# Editing an antibody Fv against a DUF465 protein

The target is a DUF465 domain-containing protein from Alphaproteobacteria, or possibly one domain of it. The site is a helical surface where glutamates lie beside methionines and small nonpolar residues.

Target sequence: MDPQMIKRHLAQAEQHVAEGEKHLIRQRELIAKLERDGHDTKEATAFLEQLEEMQGMHVADRDRLKNELRNADRT

Starting Fv: VH: QVQLVQSGAEVKKPGASVKVSCKAFGYTFTSYGIHWVRQAPGQGLEWVGWISPLYDRTNYAQKFQGRVTMTRDTSISTAYMELSRLRSDDTAVYYCARKDARIRAFDIWGQGTMVTVSS VL: DIQMTQSPSSVSASVGDRVTIACRASESISSYLNWYQQRPGKAPQLLIYAASNLQSGVPSRFSGSGSGTDFTLTINSLQPEDFATYYCQQGHSSPYTFGGGTKLEIK

Predicted structure:
Amino acid sequence: MDPQMIKRHLAQAEQHVAEGEKHLIRQRELIAKLERDGHDTKEATAFLEQLEEMQGMHVADRDRLKNELRNADRT
Amino acid sequence: QVQLVQSGAEVKKPGASVKVSCKAFGYTFTSYGIHWVRQAPGQGLEWVGWISPLYDRTNYAQKFQGRVTMTRDTSISTAYMELSRLRSDDTAVYYCARKDARIRAFDIWGQGTMVTVSS
Amino acid sequence: DIQMTQSPSSVSASVGDRVTIACRASESISSYLNWYQQRPGKAPQLLIYAASNLQSGVPSRFSGSGSGTDFTLTINSLQPEDFATYYCQQGHSSPYTFGGGTKLEIK
Repeated sequence: MDPQMIKRHLAQAEQHVAEGEKHLIRQRELIAKLERDGHDTKEATAFLEQLEEMQGMHVADRDRLKNELRNADRT
Repeated sequence: QVQLVQSGAEVKKPGASVKVSCKAFGYTFTSYGIHWVRQAPGQGLEWVGWISPLYDRTNYAQKFQGRVTMTRDTSISTAYMELSRLRSDDTAVYYCARKDARIRAFDIWGQGTMVTVSS
Repeated sequence: DIQMTQSPSSVSASVGDRVTIACRASESISSYLNWYQQRPGKAPQLLIYAASNLQSGVPSRFSGSGSGTDFTLTINSLQPEDFATYYCQQGHSSPYTFGGGTKLEIK
């Protein structure tokens, strides 16, 4: 694959990881607020579980593309 | 090929513990949650719990709280389920399955591990 | 916990028949309802996810519908390999509970 195309895909993957981290931070803060206020956290915790699983996929995509770029630069 | 391969069948006495392994092949282990589902002979499917391999975070069905522990070793792409204080009604096939968060479904299942608890 | 109620518990049908299996959730699960097929002695296999989407490699004679609490699996023109047990399962929130299963038997 062309190294410049790999770089564009890597930038996109890094954006997904960064966005996912922002979502995790916000969701954890929401759950903490709900707990302090004595509200039910079931729905918010369910959404956090989804966000964590999606973040795992984003991180793996980024790491795969980093490795592909490293290999392409050796040619 | 993407697959989950589980450890072999176990026979245990009441009060013992069992630890079942689930090794992932052909995909990035940390990208997918690993869920455990059991099936008693002639019965339906029962969700036991799950682990996030990336975050080492677990959630267990209430009936297993205090008796089940789920762990993983990311260096060998392997998840584990340990069930303690075994009873005869824990006799079941135990499956591991990966969950694809994009579709919210268990898209790959291990072959199952039969755990028999008898005196 | 979200209870999943599946009906019927068993059905007898002939090759070529159309069969419909129902699944009801005790509270809304939006469209996060999955269907699995389990042949005797085998692990379950995913058929349909998110109520109506066929998993790769699943024949088009399988279809799913529904949202909220009421869902159906339909098998058109049954084939010999379709005689198995079918489970619905909610993917909405833990615990990720299953229906009681529907055994589809040859008539």

Binder residues are marked HC (heavy chain) or LC (light chain), and unmarked residues belong to the target. Numbering is sequential along each chain. Plausible as they may be, all structures and binding effects here are computed, not measured.

## Design 1: LC Y96W

LC Tyr96, in CDR-L3, hydrogen-bonds to target Glu49. With tryptophan there, predicted binding is essentially unchanged, and the starting design stays. The indole only grazes Gln50, and both the Glu49 bond and the bond from HC Arg104 to Gln50 disappear, suggesting that neither is essential.

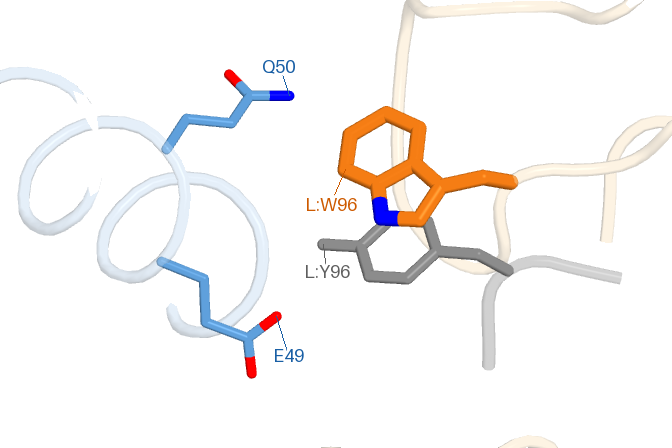
LC Y96W near Glu49 and Gln50, with the old side chain gray, the new one orange and target residues blue. Only one of the repeated predictions is pictured each time, with dashes for its possible hydrogen bonds; the discussion ignores those that don't recur across predictions.

## Design 2: HC S52N / LC S93M

HC Ser52 in CDR-H2 has no stable contact, while LC Ser93 in CDR-L3 brushes Ala46. Predicted binding is greatly improved, making this the best design so far. HC Asn52 lightly touches Glu52 and Glu53, LC Met93 skims Lys42 and Ala46, and LC Ser94 loses its bond to Glu49. Such faint contacts do not explain the gain, and neither edit can be credited alone.

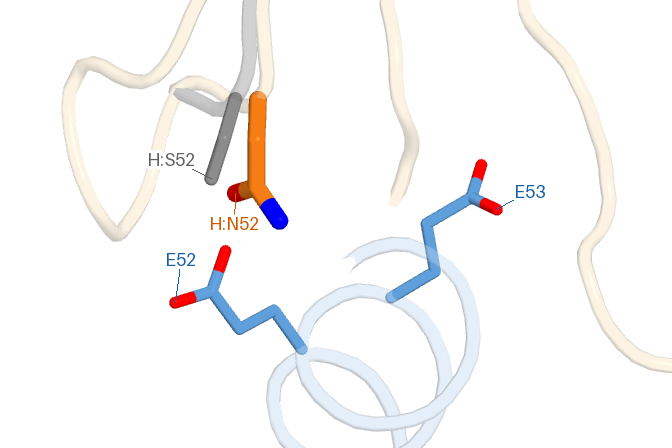
HC S52N beside target Glu52 and Glu53.

## Design 3: HC R57S/R104N

HC Arg57 in CDR-H2 lies against Glu52 in a salt bridge, though close to the like-charged Arg28. HC Arg104 in CDR-H3 just reaches Gln50. The pair of edits sharply reduces predicted binding and is dropped. No reliable pose emerges, but losing the salt bridge is a plausible cause.

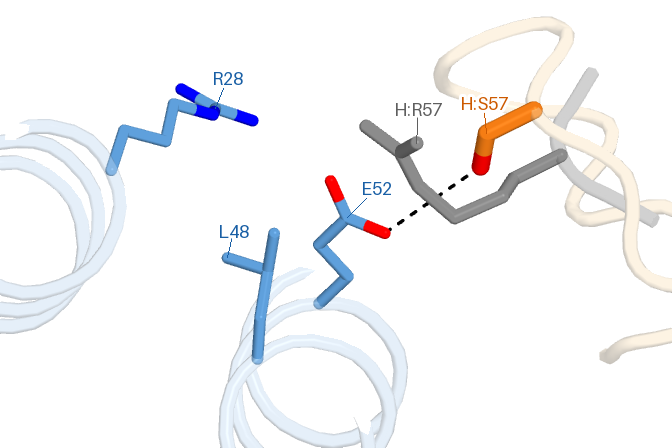
HC R57S with target Arg28, Leu48 and Glu52.

## Design 4: HC R102L / LC S94M

HC Arg102 in CDR-H3 rests on Met54 and Met57, and LC Ser94 in CDR-L3 grazes Glu49. Predicted binding is greatly reduced, so neither edit is kept. Leucine might seem a natural partner for methionines, but the modelled complex is too uncertain to show why the pair fares poorly.

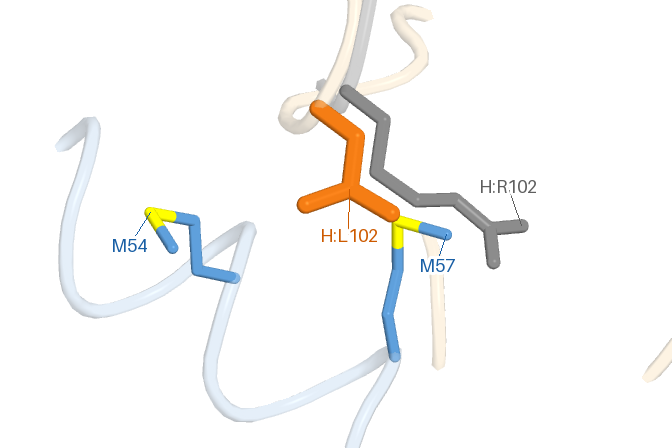
HC R102L next to target Met54 and Met57.

## Design 5: HC S31N/N52V

HC Ser31 in CDR-H1 hydrogen-bonds to the Gly56 backbone, and HC Asn52 sits lightly against Glu52 and Glu53. The result is a large reduction in predicted binding, and both edits are discarded. There is no dependable pose to inspect. Branched, nonpolar valine may suit the glutamates poorly, or asparagine may disrupt the backbone bond.

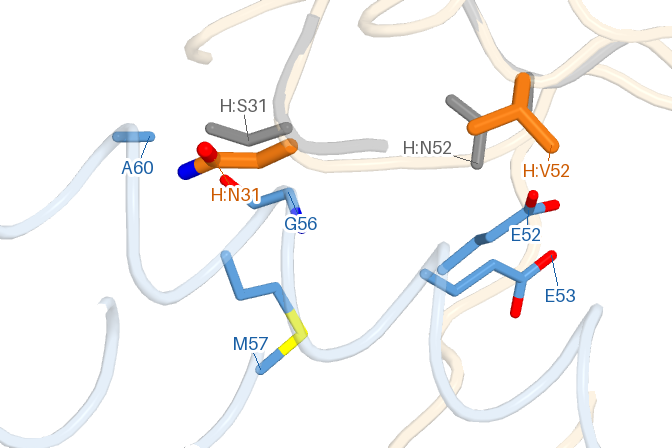
HC S31N/N52V with target Glu52, Glu53 and Gly56.

## Design 6: HC D56G

HC Asp56 in CDR-H2 makes no lasting contact with the target. Glycine reduces predicted binding, so aspartate stays. The new residue makes no contact either, leaving the loss unexplained by the interface. Perhaps glycine's flexibility loosens the loop carrying HC Tyr55 and HC Arg57.

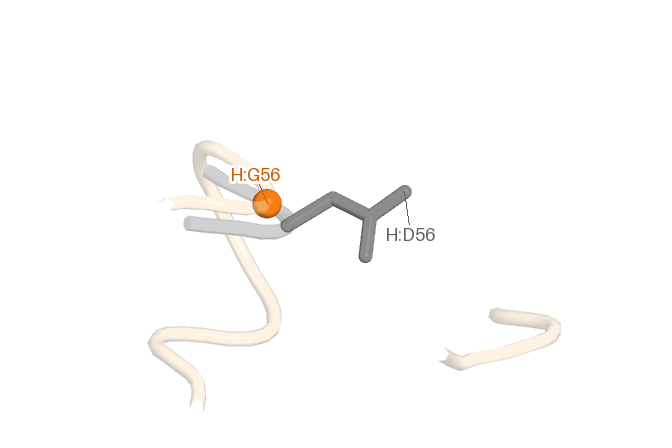
HC D56G, with no target residue near enough to draw.

## Design 7: HC S31H/R102D

These edits replace the serine bonded to the Gly56 backbone and the arginine lying across Met54 and Met57. Predicted binding is reduced, and the design is set aside.

HC His31 contacts Ala60 and hydrogen-bonds to Asp63, and HC Tyr55 gains a bond to Glu21. However, HC Asp102 keeps only Met57, which HC Tyr32 now leaves. Poorer methionine coverage, or another carboxylate facing an acidic surface, may outweigh the new bonds.

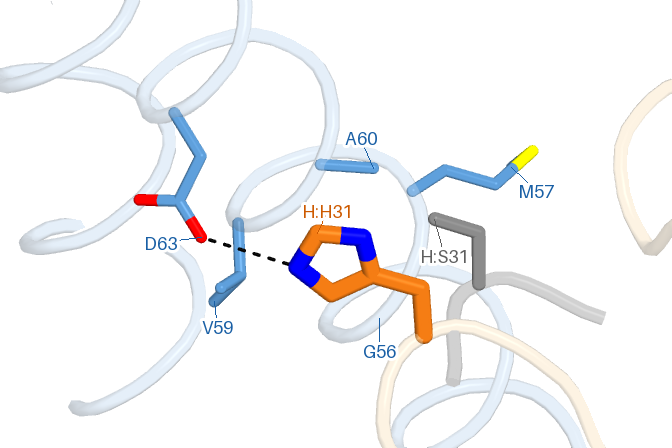
HC S31H among target Gly56, Ala60 and Asp63.

## Design 8: HC Y32P/A101L

HC Tyr32 in CDR-H1 leans on Met57, while HC Ala101 in CDR-H3 meets Glu53 and Met54. This combination reduces predicted binding and is not carried forward. HC Leu101 adds Met57 to alanine's contacts, but HC Pro32 loses touch with the target, and HC Ser31 trades its Gly56 bond for simple packing. Proline may distort CDR-H1, though its effect is not isolated.

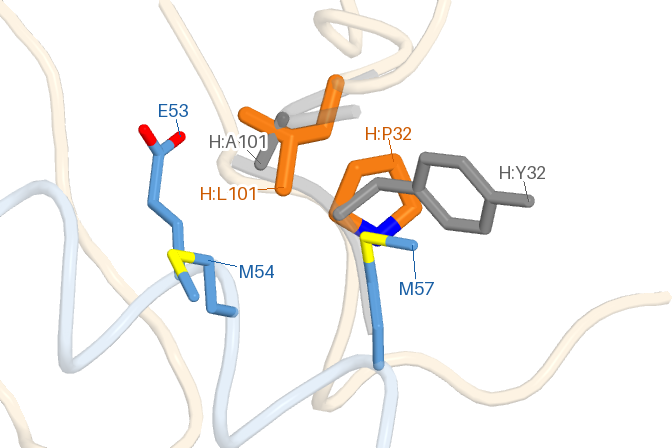
HC Y32P/A101L with target Glu53, Met54 and Met57.

## Design 9: HC W50R / LC S94D

HC Trp50 in CDR-H2 hydrogen-bonds to Glu49 and lies against both it and Glu53. LC Ser94 is at the fringe of Glu49. Predicted binding is strongly reduced, and both original residues stay.

The pose shifts, with HC Arg50 forming a salt bridge to Glu49 and LC Asp94 making no steady contact. The bridge may not make up for the broad indole surface, or the aspartate may repel Glu49.

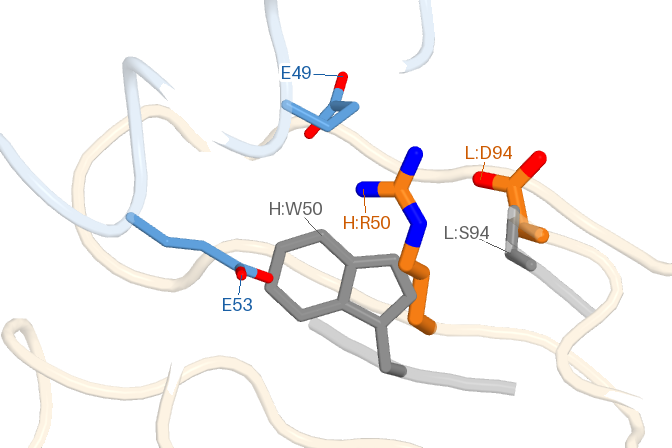
HC W50R / LC S94D near target Glu49 and Glu53.

## Design 10: HC G33F/D100N

HC Gly33 in CDR-H1 has no regular target contact, and HC Asp100 in CDR-H3 only skims Met57. Predicted binding is improved, and both edits join the best design so far.

HC Phe33 spreads across Glu49, Glu52 and Glu53, while HC Trp50 gives up Glu53. HC Asn52 now hydrogen-bonds to Glu52, LC Ser94 regains its Glu49 bond, and HC Ser31 settles against Gly56. The ring probably fills space over the glutamates' methylene groups. HC Asn100 has no steady contact, but removing a negative charge could also help.

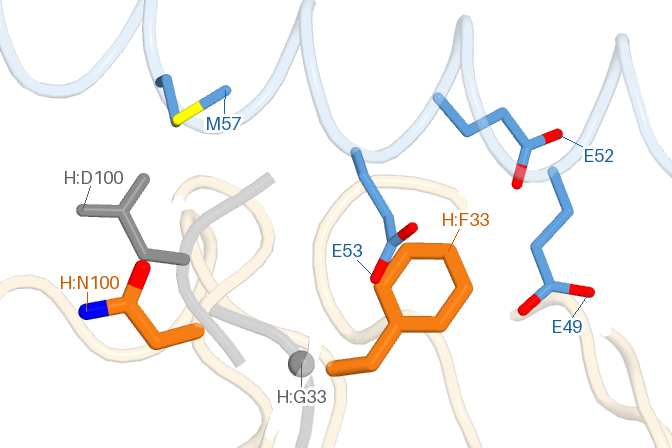
HC G33F/D100N with target Glu49, Glu52, Glu53 and Met57.

## Design 11: HC F33S

HC Phe33 covers Glu49, Glu52 and Glu53. With serine in its place, predicted binding is reduced, so the ring is retained. HC Ser33 hydrogen-bonds to Glu53, but the bonds from HC Asn52 to Glu52 and LC Tyr96 to Glu49 vanish, as does HC Ser31's packing against Gly56. This single edit suggests that phenylalanine's fit is worth more here than a small polar contact.

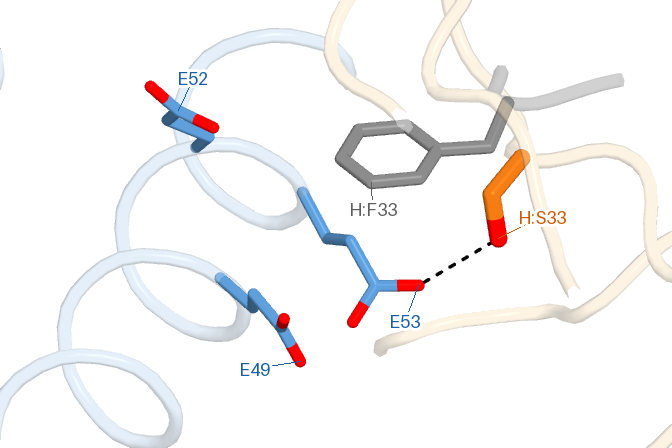
HC F33S facing target Glu49, Glu52 and Glu53.

## Design 12: HC T28R/K99Y

HC Thr28 in CDR-H1 brushes Asp63. HC Lys99 in CDR-H3 forms salt bridges with Glu49 and Glu53 and lies along the latter. A steep reduction in predicted binding follows, and the edits are dropped. The Fv cannot be placed reliably. Removing a positive charge from between the glutamates is the likelier cause, although the new arginine may contribute.

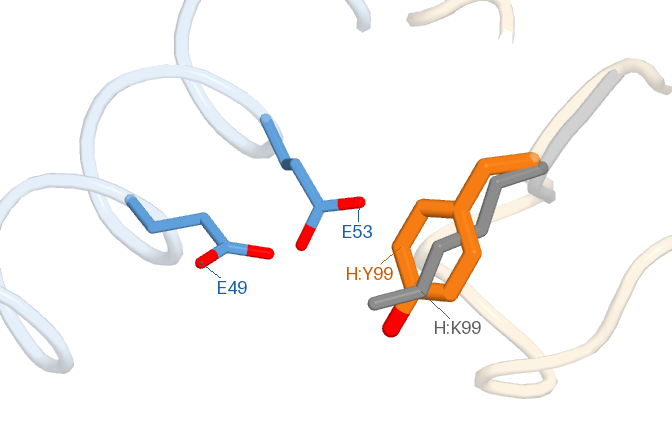
HC K99Y laid onto the earlier design's pose, with target Glu49 and Glu53.

## Design 13: HC R57Y

HC Arg57 now touches Leu48 as well as its salt-bridge partner, Glu52. Tyrosine greatly reduces predicted binding and is not kept. Although the pose is uncertain, this edit isolates the position: a large neutral ring apparently cannot replace arginine's charge and reach.

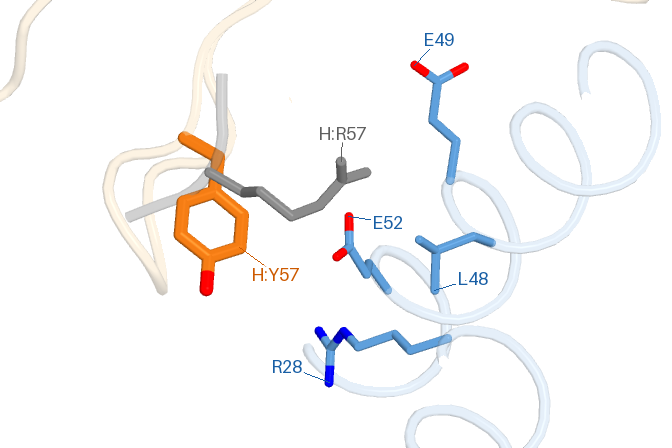
HC R57Y near target Arg28, Leu48 and Glu52.

## Design 14: HC S31F/F33H

HC Ser31 nestles against Gly56 and bonds to its backbone, while HC Phe33 spans the glutamate cluster. Predicted binding is much reduced, and neither edit survives. No trustworthy pose results. Phenylalanine may be too bulky so close to the helix backbone, or the smaller, more polar histidine may cover the glutamates less well.

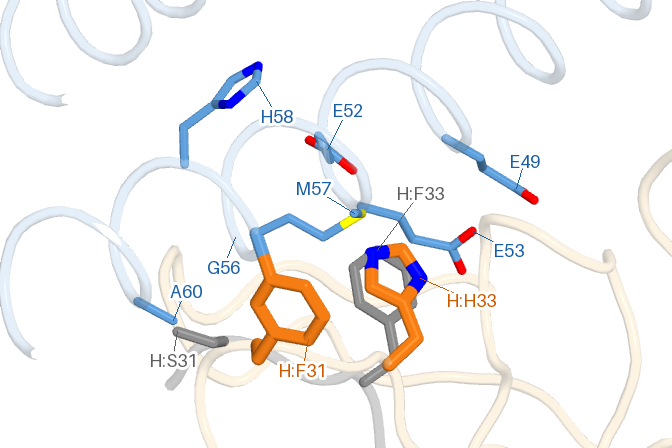
HC S31F/F33H with target Glu49, Glu52, Glu53 and Gly56.

## Design 15: HC R57K/A101L

HC Arg57 contacts Leu48 and pairs with Glu52, and HC Ala101 sits on Glu53. Predicted binding is reduced, leaving the best design so far in place.

HC Lys57 keeps the salt bridge but loses Leu48. HC Leu101 adds Met54 and HC Leu54 gains Val59, while HC Ser31 leaves Gly56 and HC Asn52 loses its Glu52 bond. Arginine's shape may matter beyond its charge, or the new leucine, also present in Design 8, may displace neighboring loops.

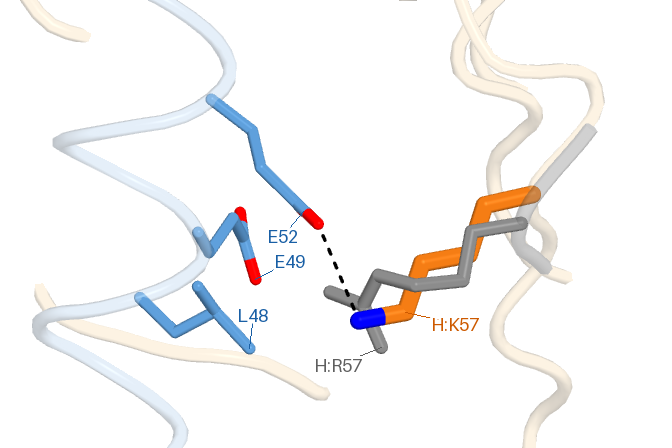
HC R57K beside target Leu48, Glu49 and Glu52.

## Design 16: HC F33I/N52R

HC Phe33 lies over the glutamates, and HC Asn52 hydrogen-bonds to one of them, Glu52. Replacing both reduces predicted binding severely, so both are retained. Without a credible pose the reason is a guess: isoleucine lacks the flat ring, and arginine may be too long for this spot despite its complementary charge.

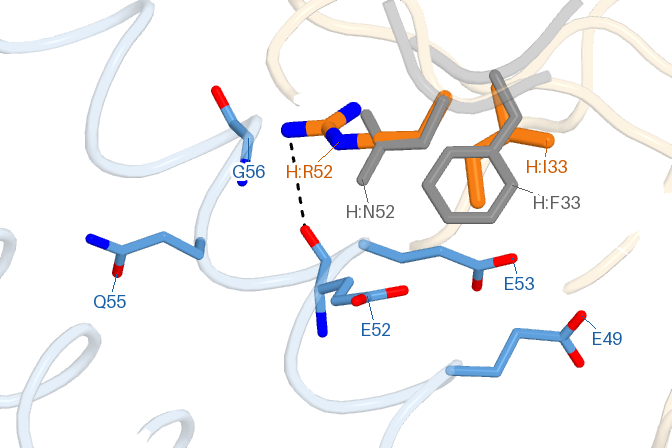
HC F33I/N52R around target Glu49, Glu52 and Glu53.

## Design 17: HC S31N/R102I

HC Ser31 touches and bonds to Gly56, while HC Arg102 now rests on Met57 and forms a salt bridge with Asp61. Predicted binding is reduced, and the pair is discarded. HC Asn31 contacts Ala60 instead, HC Ile102 keeps Met57 without the bridge, and HC Lys99 loses its packing against Glu53. Either lost polar contact could contribute.

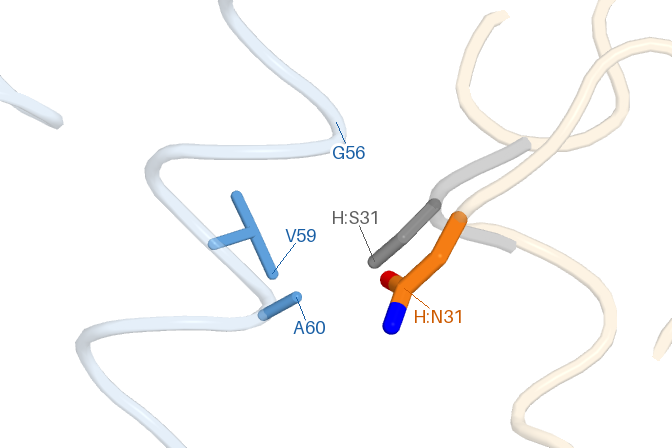
HC S31N near target Gly56, Val59 and Ala60.

## Design 18: HC Y32L

In the best design so far, HC Tyr32 no longer has a steady target contact. Leucine improves predicted binding and is kept. HC Leu32 fits against Met57, and HC Thr28 meets Ala60. HC Ser31 loses its Gly56 contacts and HC Lys99 its packing against Glu53, though that salt bridge remains. A better aliphatic fit to the methionine seems to outweigh these losses.

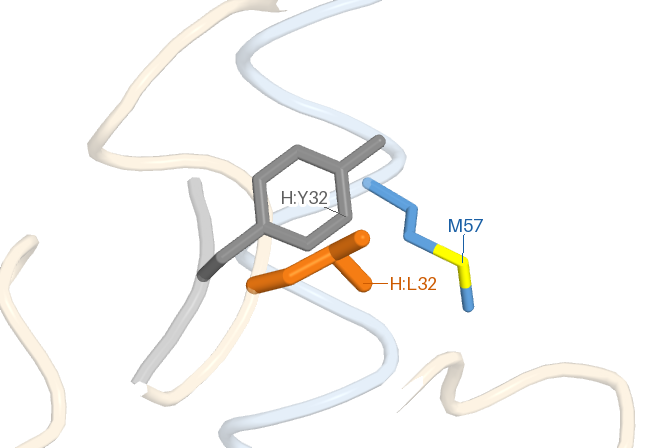
HC Y32L beside target Met57.

## The final design: HC Y32L/G33F/S52N/D100N / LC S93M

Design 18 is the best overall, with a confidently modelled interface and predicted binding greatly improved over the start.

Final Fv: VH: QVQLVQSGAEVKKPGASVKVSCKAFGYTFTSLFIHWVRQAPGQGLEWVGWINPLYDRTNYAQKFQGRVTMTRDTSISTAYMELSRLRSDDTAVYYCARKNARIRAFDIWGQGTMVTVSS VL: DIQMTQSPSSVSASVGDRVTIACRASESISSYLNWYQQRPGKAPQLLIYAASNLQSGVPSRFSGSGSGTDFTLTINSLQPEDFATYYCQQGHMSPYTFGGGTKLEIK

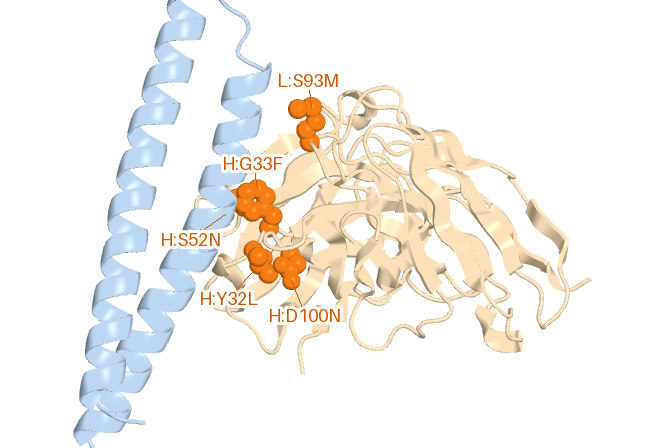
The final complex, with the target pale blue, the binder pale orange and side chains that differ from the start as orange spheres.

## What this target wants from a binder

The predictions favor surrounding Glu49, Glu52 and Glu53 with aromatic surface and well-placed polar groups. HC Phe33, HC Trp50 and HC Tyr55 supply the rings, while HC Arg57 and HC Lys99 form salt bridges to Glu52 and Glu53, respectively. HC Asn52 hydrogen-bonds to Glu52, as HC Trp50, LC Ser94 and LC Tyr96 do to Glu49. At Met57, they favor aliphatic packing from HC Leu32, the small HC Ala101 and the long side chain of HC Arg102.

Single edits argue against serine at HC 33, glycine at HC 56 and tyrosine at HC 57. Paired edits suggest, less firmly, avoiding larger residues at HC 31 and HC 101, new acidic residues at the interface, and replacement of HC Trp50, HC Asn52, HC Lys99 or HC Arg102. Even on this acidic surface, an extra arginine or hydrogen bond is not enough to improve predicted binding when the surrounding fit suffers.